Antibody Fv design against ribosomal protein L29

A lone phenylalanine sits among the charged side chains of a mostly helical site on the target, 50S ribosomal protein L29 from Nitrosopumilus sp. All structures and binding outcomes here were computed, and none was measured in an assay.

Target sequence: MNKDNYNGILGQLKAIREKMKKQLEEHFQELSANPTPKRRQKLDLKVALIREALADNYKMIEKEKNKHDNE

Starting Fv: VH: QVQLKESGPGLVAPSQSLSITCTVSGFSLTSPSLHWVRQPPGKGLEWLGMMKSNGSTNYNSALKSRLSISKDNSKSQVFLKMNSLQTDDTAMYYCASDYYYRDGGMSYWGQGTSVTVSS VL: DIVMTQSPSSLAMSVGQKVTMNCKSSQSLESEEEFWDPLAWYQQKPGQSPKLLIYFAKYRYSGVPDRFIGSGSGTDFTLTISSVEAEDLADYFCQQDRNGISTFGGGTKVEIK

This is the structural model for those sequences.
Amino acid sequence: MNKDNYNGILGQLKAIREKMKKQLEEHFQELSANPTPKRRQKLDLKVALIREALADNYKMIEKEKNKHDNE
Amino acid sequence: QVQLKESGPGLVAPSQSLSITCTVSGFSLTSPSLHWVRQPPGKGLEWLGMMKSNGSTNYNSALKSRLSISKDNSKSQVFLKMNSLQTDDTAMYYCASDYYYRDGGMSYWGQGTSVTVSS
Amino acid sequence: DIVMTQSPSSLAMSVGQKVTMNCKSSQSLESEEEFWDPLAWYQQKPGQSPKLLIYFAKYRYSGVPDRFIGSGSGTDFTLTISSVEAEDLADYFCQQDRNGISTFGGGTKVEIK
């Protein structure tokens, strides 16, 4: 994989990471405003799912970095 | 609703082993980490170790040789075992969960179980 | 392991005063894996279990009054109570969880005079 393809794939993974970070920040801010119990439960689930997606995204980023390190 | 409850022996003789059970209920679809924390009377909090949902564990490095954390998923229980107890292991023992905020904070705590190490 | 140092060890304040306490880590808590510093603050009132106040250094947990303010990053963190109340009599602990091995600070005891 040449450098342009690597930067493109890694760049896309990092952009997804930044989007998920912003989604979490919005949810954390709403949680700090003491929402209703039903809304809090829904936000808690959204936070948990996005946290799992961030963990998977980190693994994909590290895998992509290792391709370049082995060249 | 997440609830955690510790159950332990109360009194233990020196050089014996401690076994404490944390019973967990109310977990959602996410699988948080479960932590063990102790607090000697009048003193601060000391982290002992944790178990992730996948069963992997991390331990306080100073206590690692004496600690073991295990679980029984069918009973929703996590266990702490600590060997070779001494009087300075006297403390309140807590289980706690980082349910929503992995690495950010432990949002749920049990009430604790008191353990006294005395002859 | 990352050592967490809290200061002061104790303080006494009148109702309505601003309380400031600090927590310093021996290593930066920043991580490429996480966007937020894995630093939490806990309140422990006499005879009770600890309660989470602040997660990721700056976000208030559910039900925590807005007078509790977390700030800082990297190695230096602050918990502020903007106008202390009688019910804030407690010990306060910081906690880091950067590498899956957590440590607590030594605590700050807040008394209301």
């Amino acid at each position: 994989m040449n450098k342009d393809n690597y930067n493109g794939i890694l760049g896309q993974l990092k952009a997804i990471r930044e989007k998920m970070k912003k989604q979490l920040e919005e949810h954390f801010q709403e949680l700090s405003a003491n929402p209703t119990p039903k809304r809090r439960q829904k936000l808690d689930l959204k936070v948990a799912l996005i946290r799992e997606a961030l963990a998977d995204n980190y693994k994909m980023i590290e895998k992509e970095k290792n391709k370049h390190d082995n060249e | 609703q997440v609830q955690l409850k510790e159950s332990g022996p109360g009194l233990v003789a020196p050089s014996q082993s401690l076994s404490i059970t944390c019973t967990v209920s109310g977990f959602s679809l996410t699988s948080p980490s479960l932590h063990w924390v102790r607090q000697p009377p009048g003193k601060g909090l000391e982290w002992l170790g944790m178990m992730k949902s996948n069963g992997s564990t991390n331990y306080n490095s100073a206590l690692k040789s004496r600690l073991s954390i295990s679980k029984d998923n069918s009973k929703s229980q996590v266990f702490l075992k600590m060997n070779s107890l001494q009087t300075d292991d006297t403390a309140m023992y807590y289980c706690a969960s980082d349910y929503y905020y992995r690495d950010g904070g432990m949002s749920y705590w049990g009430q604790g179980t008191s353990v006294t190490v005395s002859s | 392991d990352i050592v967490m140092t809290q200061s002061p060890s104790s303080l006494a304040m009148s109702v309505g005063q601003k309380v400031t306490m600090n927590c310093k880590s021996s290593q930066s808590l920043e991580s490429e894996e996480e966007f937020w510093d894995p630093l939490a603050w806990y309140q422990q009132k006499p005879g009770q279990s600890p309660k989470l106040l602040i997660y990721f250094a700056k976000y208030r947990y559910s039900g925590v009054p807005d007078r509790f303010i977390g700030s800082g990053s990297g190695t230096d963190f602050t918990l502020t109570i903007s106008s202390v109340e009688a019910e804030d009599l407690a010990d306060y602990f910081c906690q880091q969880d950067r590498n899956g091995i957590s440590t607590f600070g030594g605590g700050t005891k807040v008394e209301i005079k």

Numbering is sequential along each chain. Binder residues are marked VH or VL, and unmarked residues belong to the target. Each step was made on the template, the best design up to that point.

Step 1. VL Glu33Arg, in CDR-L1, was expected to improve binding and became the template. Arginine kept the glutamate's packing on Tyr58 and added a backbone hydrogen bond to Arg17. Removing an acid from a loop that lay near Glu62 may also have helped.

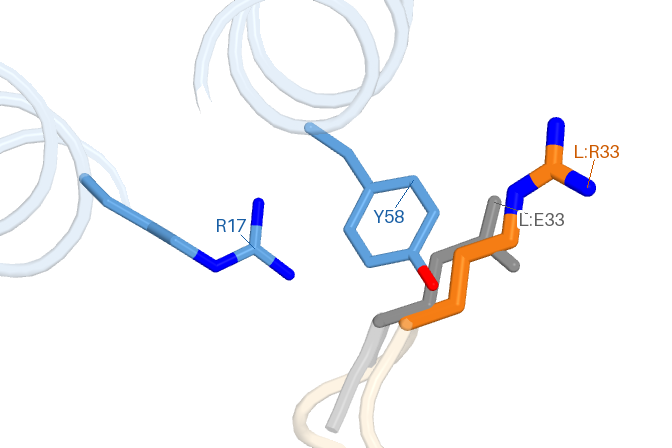
VL Glu33Arg with Arg17 and Tyr58, showing the old side chain in gray, the new one in orange and target residues in blue. In every panel, a dashed line is a polar contact in that particular model; only those that persist from model to model count as bonds in the text.

Step 2. VL Ser62Ala, in CDR-L2, gave a binder predicted to be tighter and was carried forward. Serine had both packed on Arg40 and hydrogen-bonded to it, whereas alanine only packed. VH Tyr101 gained packing on Phe28, so the benefit may have been indirect.

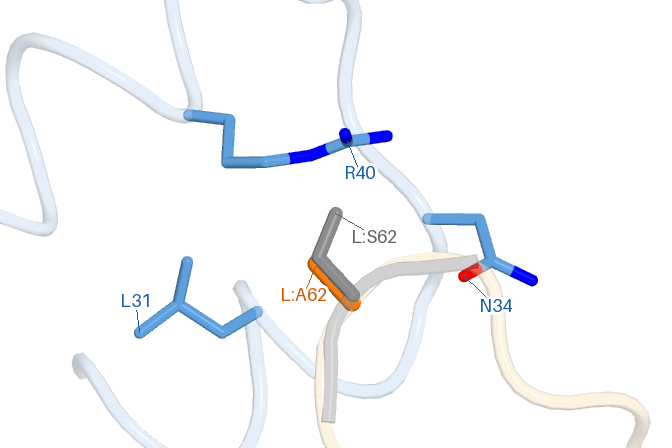
VL Ser62Ala with Leu31, Asn34 and Arg40.

Step 3. VH Asn58Ser, VH Asp103Lys, VL Phe35Leu and VL Trp36Phe were together computed to be favorable and entered the template. In CDR-L1, VL Leu35 kept the packing on Arg17, Lys21 and Leu54, while VL Phe36 held Leu24, Glu25 and Phe28 but released Lys21. Neither new VH residue made steady contact, and VH Arg102 lost a salt bridge to Glu52. Smaller hydrophobic side chains may have fitted better, but this step could not apportion the credit.

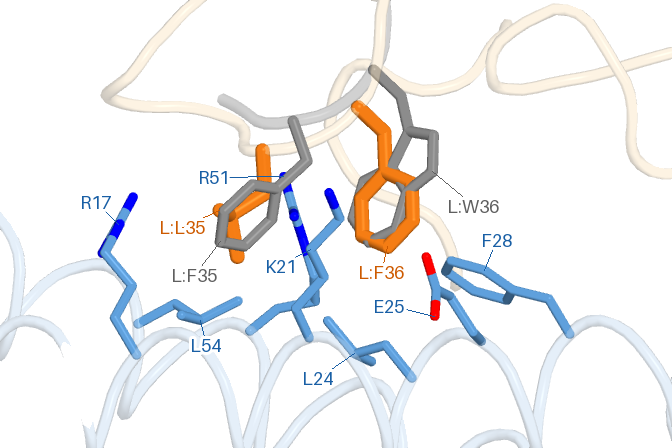
VL Trp36Phe and VL Phe35Leu with Arg17, Lys21, Leu24, Phe28 and Leu54.

Step 4. With VH Tyr100Ile, in CDR-H3, predicted binding came out about equal to the template's, and tyrosine stayed. Isoleucine packed on Asp44, where tyrosine had no steady contact. A nonpolar group probably gains little beside a carboxylate.

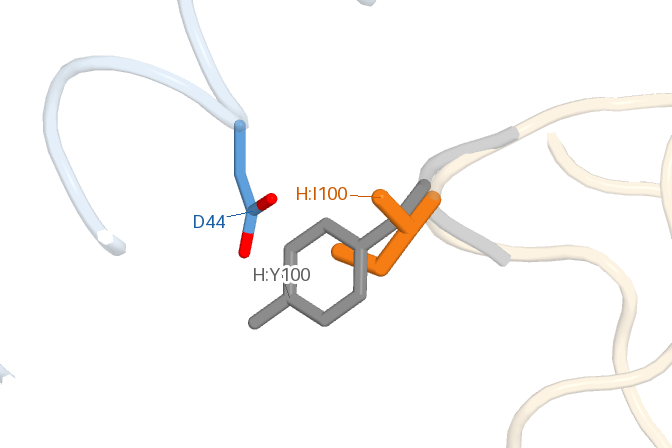
VH Tyr100Ile with Asp44.

Step 5. With VL Glu32Asp, Leu35Val, Phe36Tyr and Arg60Tyr installed, the Fv was modelled as a far inferior binder, and the set was dropped. It could not be placed reliably on the target. The mutations touched both hydrophobic CDR-L1 contacts, the VL Glu32 salt bridge to Lys65 and the VL Arg60 contact with Ser32, so the cause remained open.

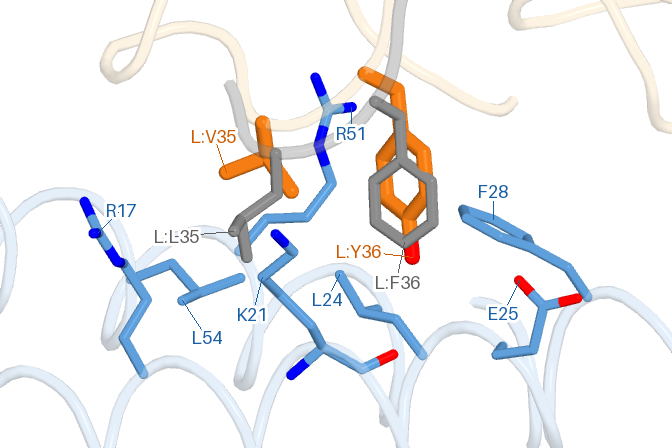
VL Phe36Tyr and VL Leu35Val with Arg17, Lys21, Leu24, Phe28 and Leu54.

Step 6. VL Phe36Asn was expected to weaken binding greatly and was discarded. The phenyl ring had rested on Leu24, Glu25 and Phe28, and without it no dependable binding mode emerged. A small polar amide presumably could not cover this largely nonpolar patch.

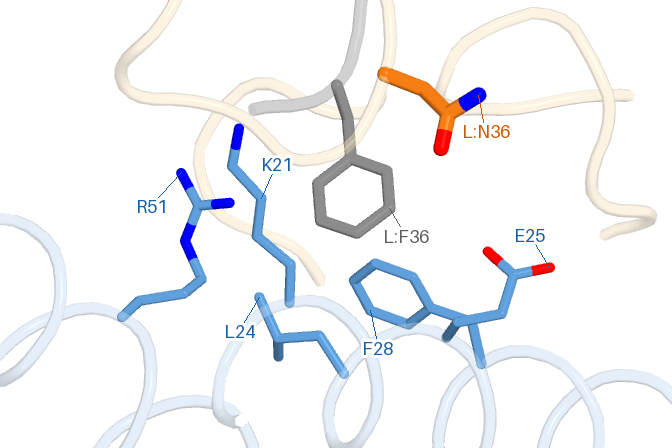
VL Phe36Asn with Leu24, Glu25 and Phe28.

Step 7. VL Leu35Asp gave a binder predicted to be much looser, so leucine stayed. Aspartate formed a salt bridge with Arg17 and still met Leu54, but lost Lys21. The ion pair apparently did not repay the cost of putting a charge against Leu54. Long basic side chains also offer hydrocarbon stems, which leucine was probably using.

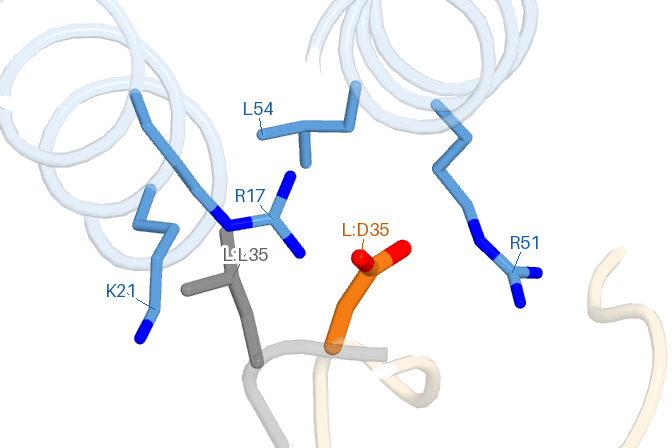
VL Leu35Asp with Arg17, Lys21 and Leu54.

Step 8. VH Tyr100Leu with VL Arg33Pro, Leu35Gly and Ala62Ser was computed to be strongly unfavorable and was not kept. Proline packed on Leu54, Ala55 and Tyr58 but lost the bond to Arg17, and glycine only grazed Lys21. VH Leu100 and VL Ser62 made marginal contacts. Removing the VL Leu35 side chain was a plausible cause, though it was not isolated.

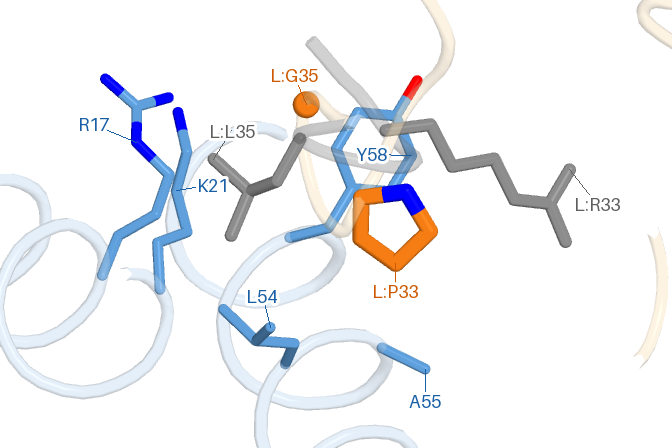
VL Arg33Pro and VL Leu35Gly with Arg17, Lys21, Leu54 and Tyr58.

Step 9. With VL Tyr59Phe, in CDR-L2, predicted binding came out weaker, and the template stood. The ring stayed on Phe28 but lost Gln29, suggesting that the hydroxyl suited this polar edge. Farther off, the VH Tyr101 hydrogen bond to Asp44 and the VL Ala62 packing on Arg40 also disappeared.

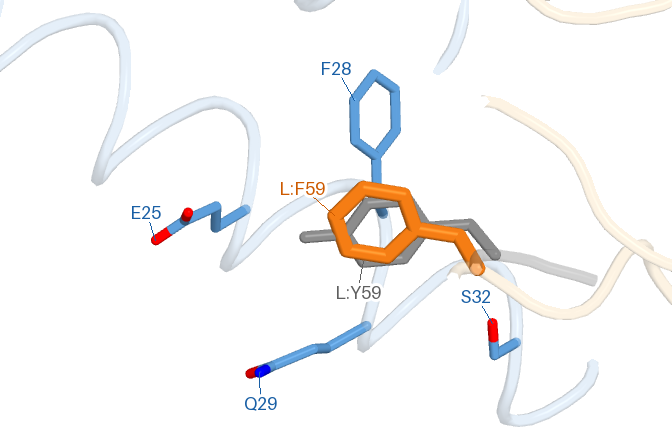
VL Tyr59Phe with Phe28 and Gln29.

Step 10. With the reversion VL Leu35Phe installed, the Fv was modelled as a far inferior binder, and leucine was retained. The ring reached Arg17 and Leu54 but not Lys21, and VL Ala62 lost Arg40. In this template, the position seemed to need leucine's shape as well as its hydrophobicity.

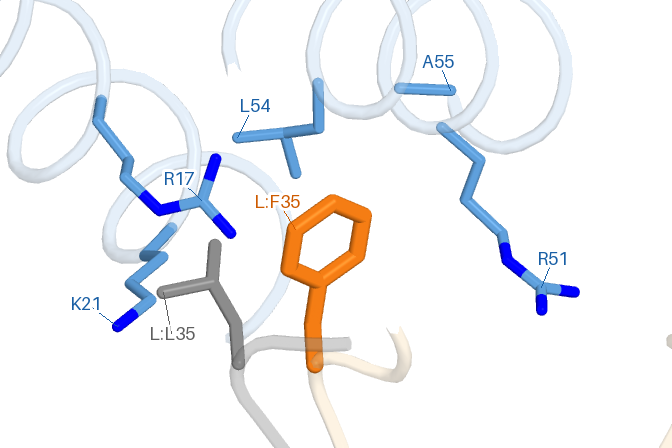
VL Leu35Phe with Arg17, Lys21 and Leu54.

Step 11. VL Phe56Val, in CDR-L2, was expected to weaken binding and was set aside. Valine still touched Phe28, though probably over less area than a ring. The salt bridge from VL Glu34 to Arg51 was also lost.

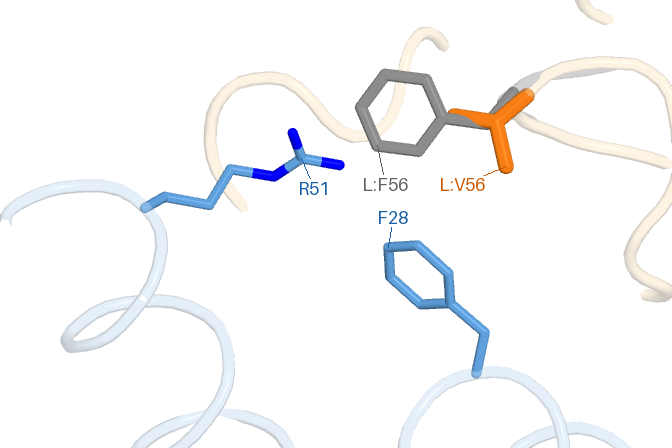
VL Phe56Val with Phe28 and Arg51.

Step 12. VH Leu29Met and Thr30Ser with VL Glu34Tyr and Tyr61Gly gave a binder predicted to be much looser, and none was adopted. VL Tyr34 gave up the glutamate's salt bridge and backbone hydrogen bond to Arg51. The other mutated positions had only brushed the target, but could have supported loop shape. Contacts from VH Tyr101 to Asp44 and VL Ala62 to Arg40 were lost too.

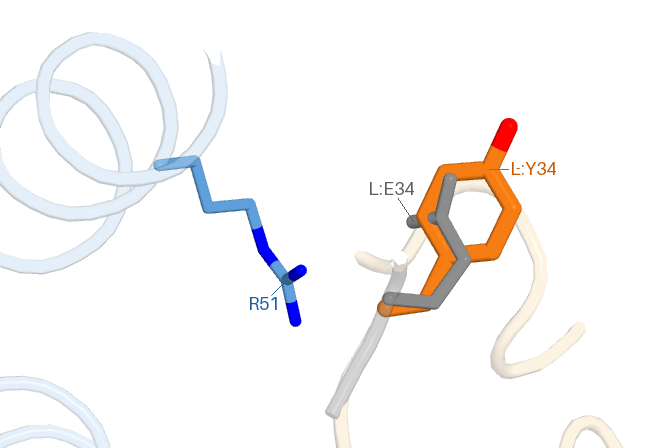
VL Glu34Tyr with Arg51.

Step 13. VH Tyr99Asn and Met106Leu with VL Glu34Ile and Asp97Ser were computed to be favorable and formed the next template. None of the new residues held a steady contact. VL Ile34 also gave up Arg51, so losing that salt bridge was unlikely to explain step 12 alone. VH Tyr101 gained Leu45 and VL Phe36 gained Lys21, while hydrogen bonds to Arg17 and Asp44 disappeared. The loops may have settled differently, but the contacts did not clearly explain the gain.

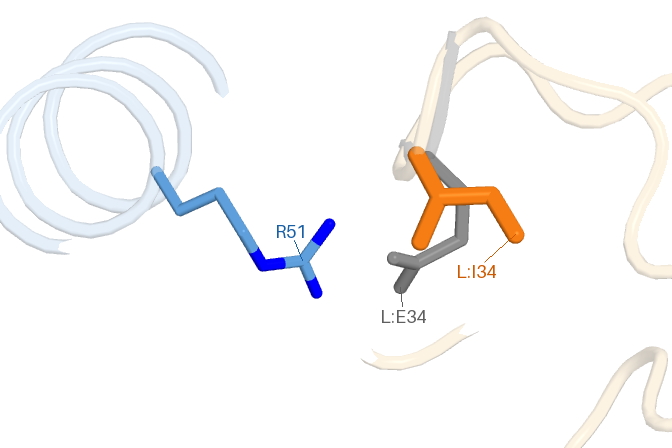
VL Glu34Ile with Arg51.

Step 14. With VL Ala62Ser, predicted binding came out stronger, and serine was kept. It only skimmed Asn34 and Arg40, where alanine had packed on Arg40, while VH Tyr100 gained a backbone hydrogen bond to Arg51. Since this reversed step 2, the preference here probably depended on the surrounding sequence.

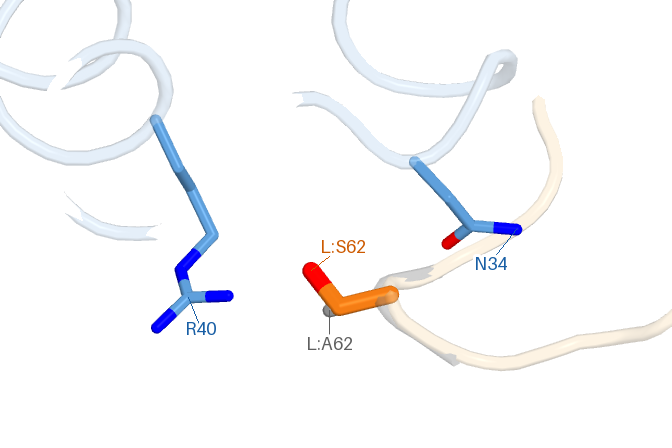
VL Ala62Ser with Asn34 and Arg40.

Step 15. With VL Arg33Leu, Leu35Phe, Tyr55Trp and Tyr59Asp installed, the Fv was modelled as a far inferior binder, and the template stood. No reliable complex was obtained. The set repeated the mutation of step 10, altered the Tyr58 contact and changed two rings that had packed on Phe28, any of which could have contributed.

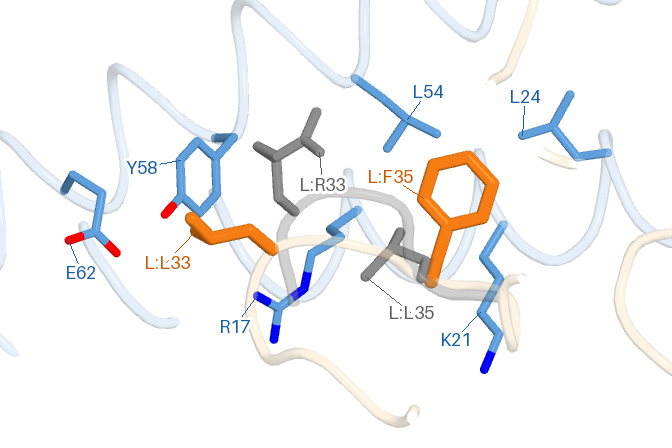
VL Leu35Phe and VL Arg33Leu, laid onto the earlier design's pose, with Arg17, Lys21, Leu54 and Tyr58.

The best design came from step 14. It had a confidently modelled interface and was predicted to bind far better than the start. It carried VH Asn58Ser, Tyr99Asn, Asp103Lys and Met106Leu, and VL Glu33Arg, Glu34Ile, Phe35Leu, Trp36Phe and Asp97Ser.

Final Fv: VH: QVQLKESGPGLVAPSQSLSITCTVSGFSLTSPSLHWVRQPPGKGLEWLGMMKSNGSTSYNSALKSRLSISKDNSKSQVFLKMNSLQTDDTAMYYCASDNYYRKGGLSYWGQGTSVTVSS VL: DIVMTQSPSSLAMSVGQKVTMNCKSSQSLESERILFDPLAWYQQKPGQSPKLLIYFAKYRYSGVPDRFIGSGSGTDFTLTISSVEAEDLADYFCQQSRNGISTFGGGTKVEIK

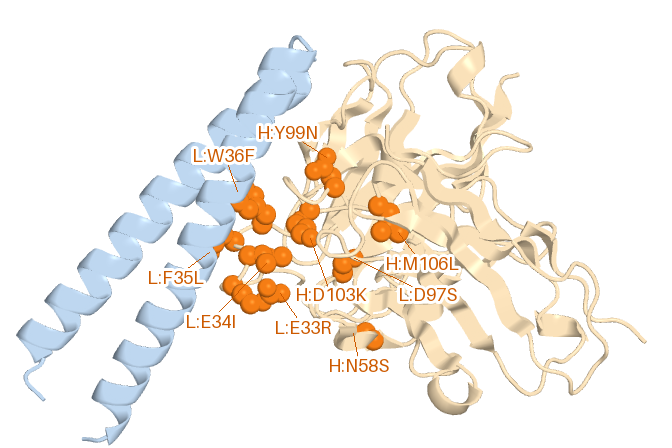
The final complex, with the target pale blue, the binder pale orange and side chains that differ from the start as orange spheres.

The predictions favored an aromatic cluster around Phe28, made of VL Phe36, Phe56 and Tyr59 with its hydroxyl, alongside framework VL Tyr55. They also favored leucine at VL 35, against Leu54, Arg17 and Lys21, and arginine over glutamate at VL 33, beside Tyr58. CDR-H3 covered the stretch around Asp44 and Arg51, and salt bridges joined VH Arg102 to Asp44 and VL Glu32 to Lys65, though neither was tested alone. Serine or alanine could suit VL 62, depending on context.

The predictions argued against shrinking the rings at VL 36 and 56 to asparagine and valine, and against an acid or a bulky ring at VL 35. On this highly charged target, they favored preserving well-fitted hydrophobic packing over trading it for a salt bridge.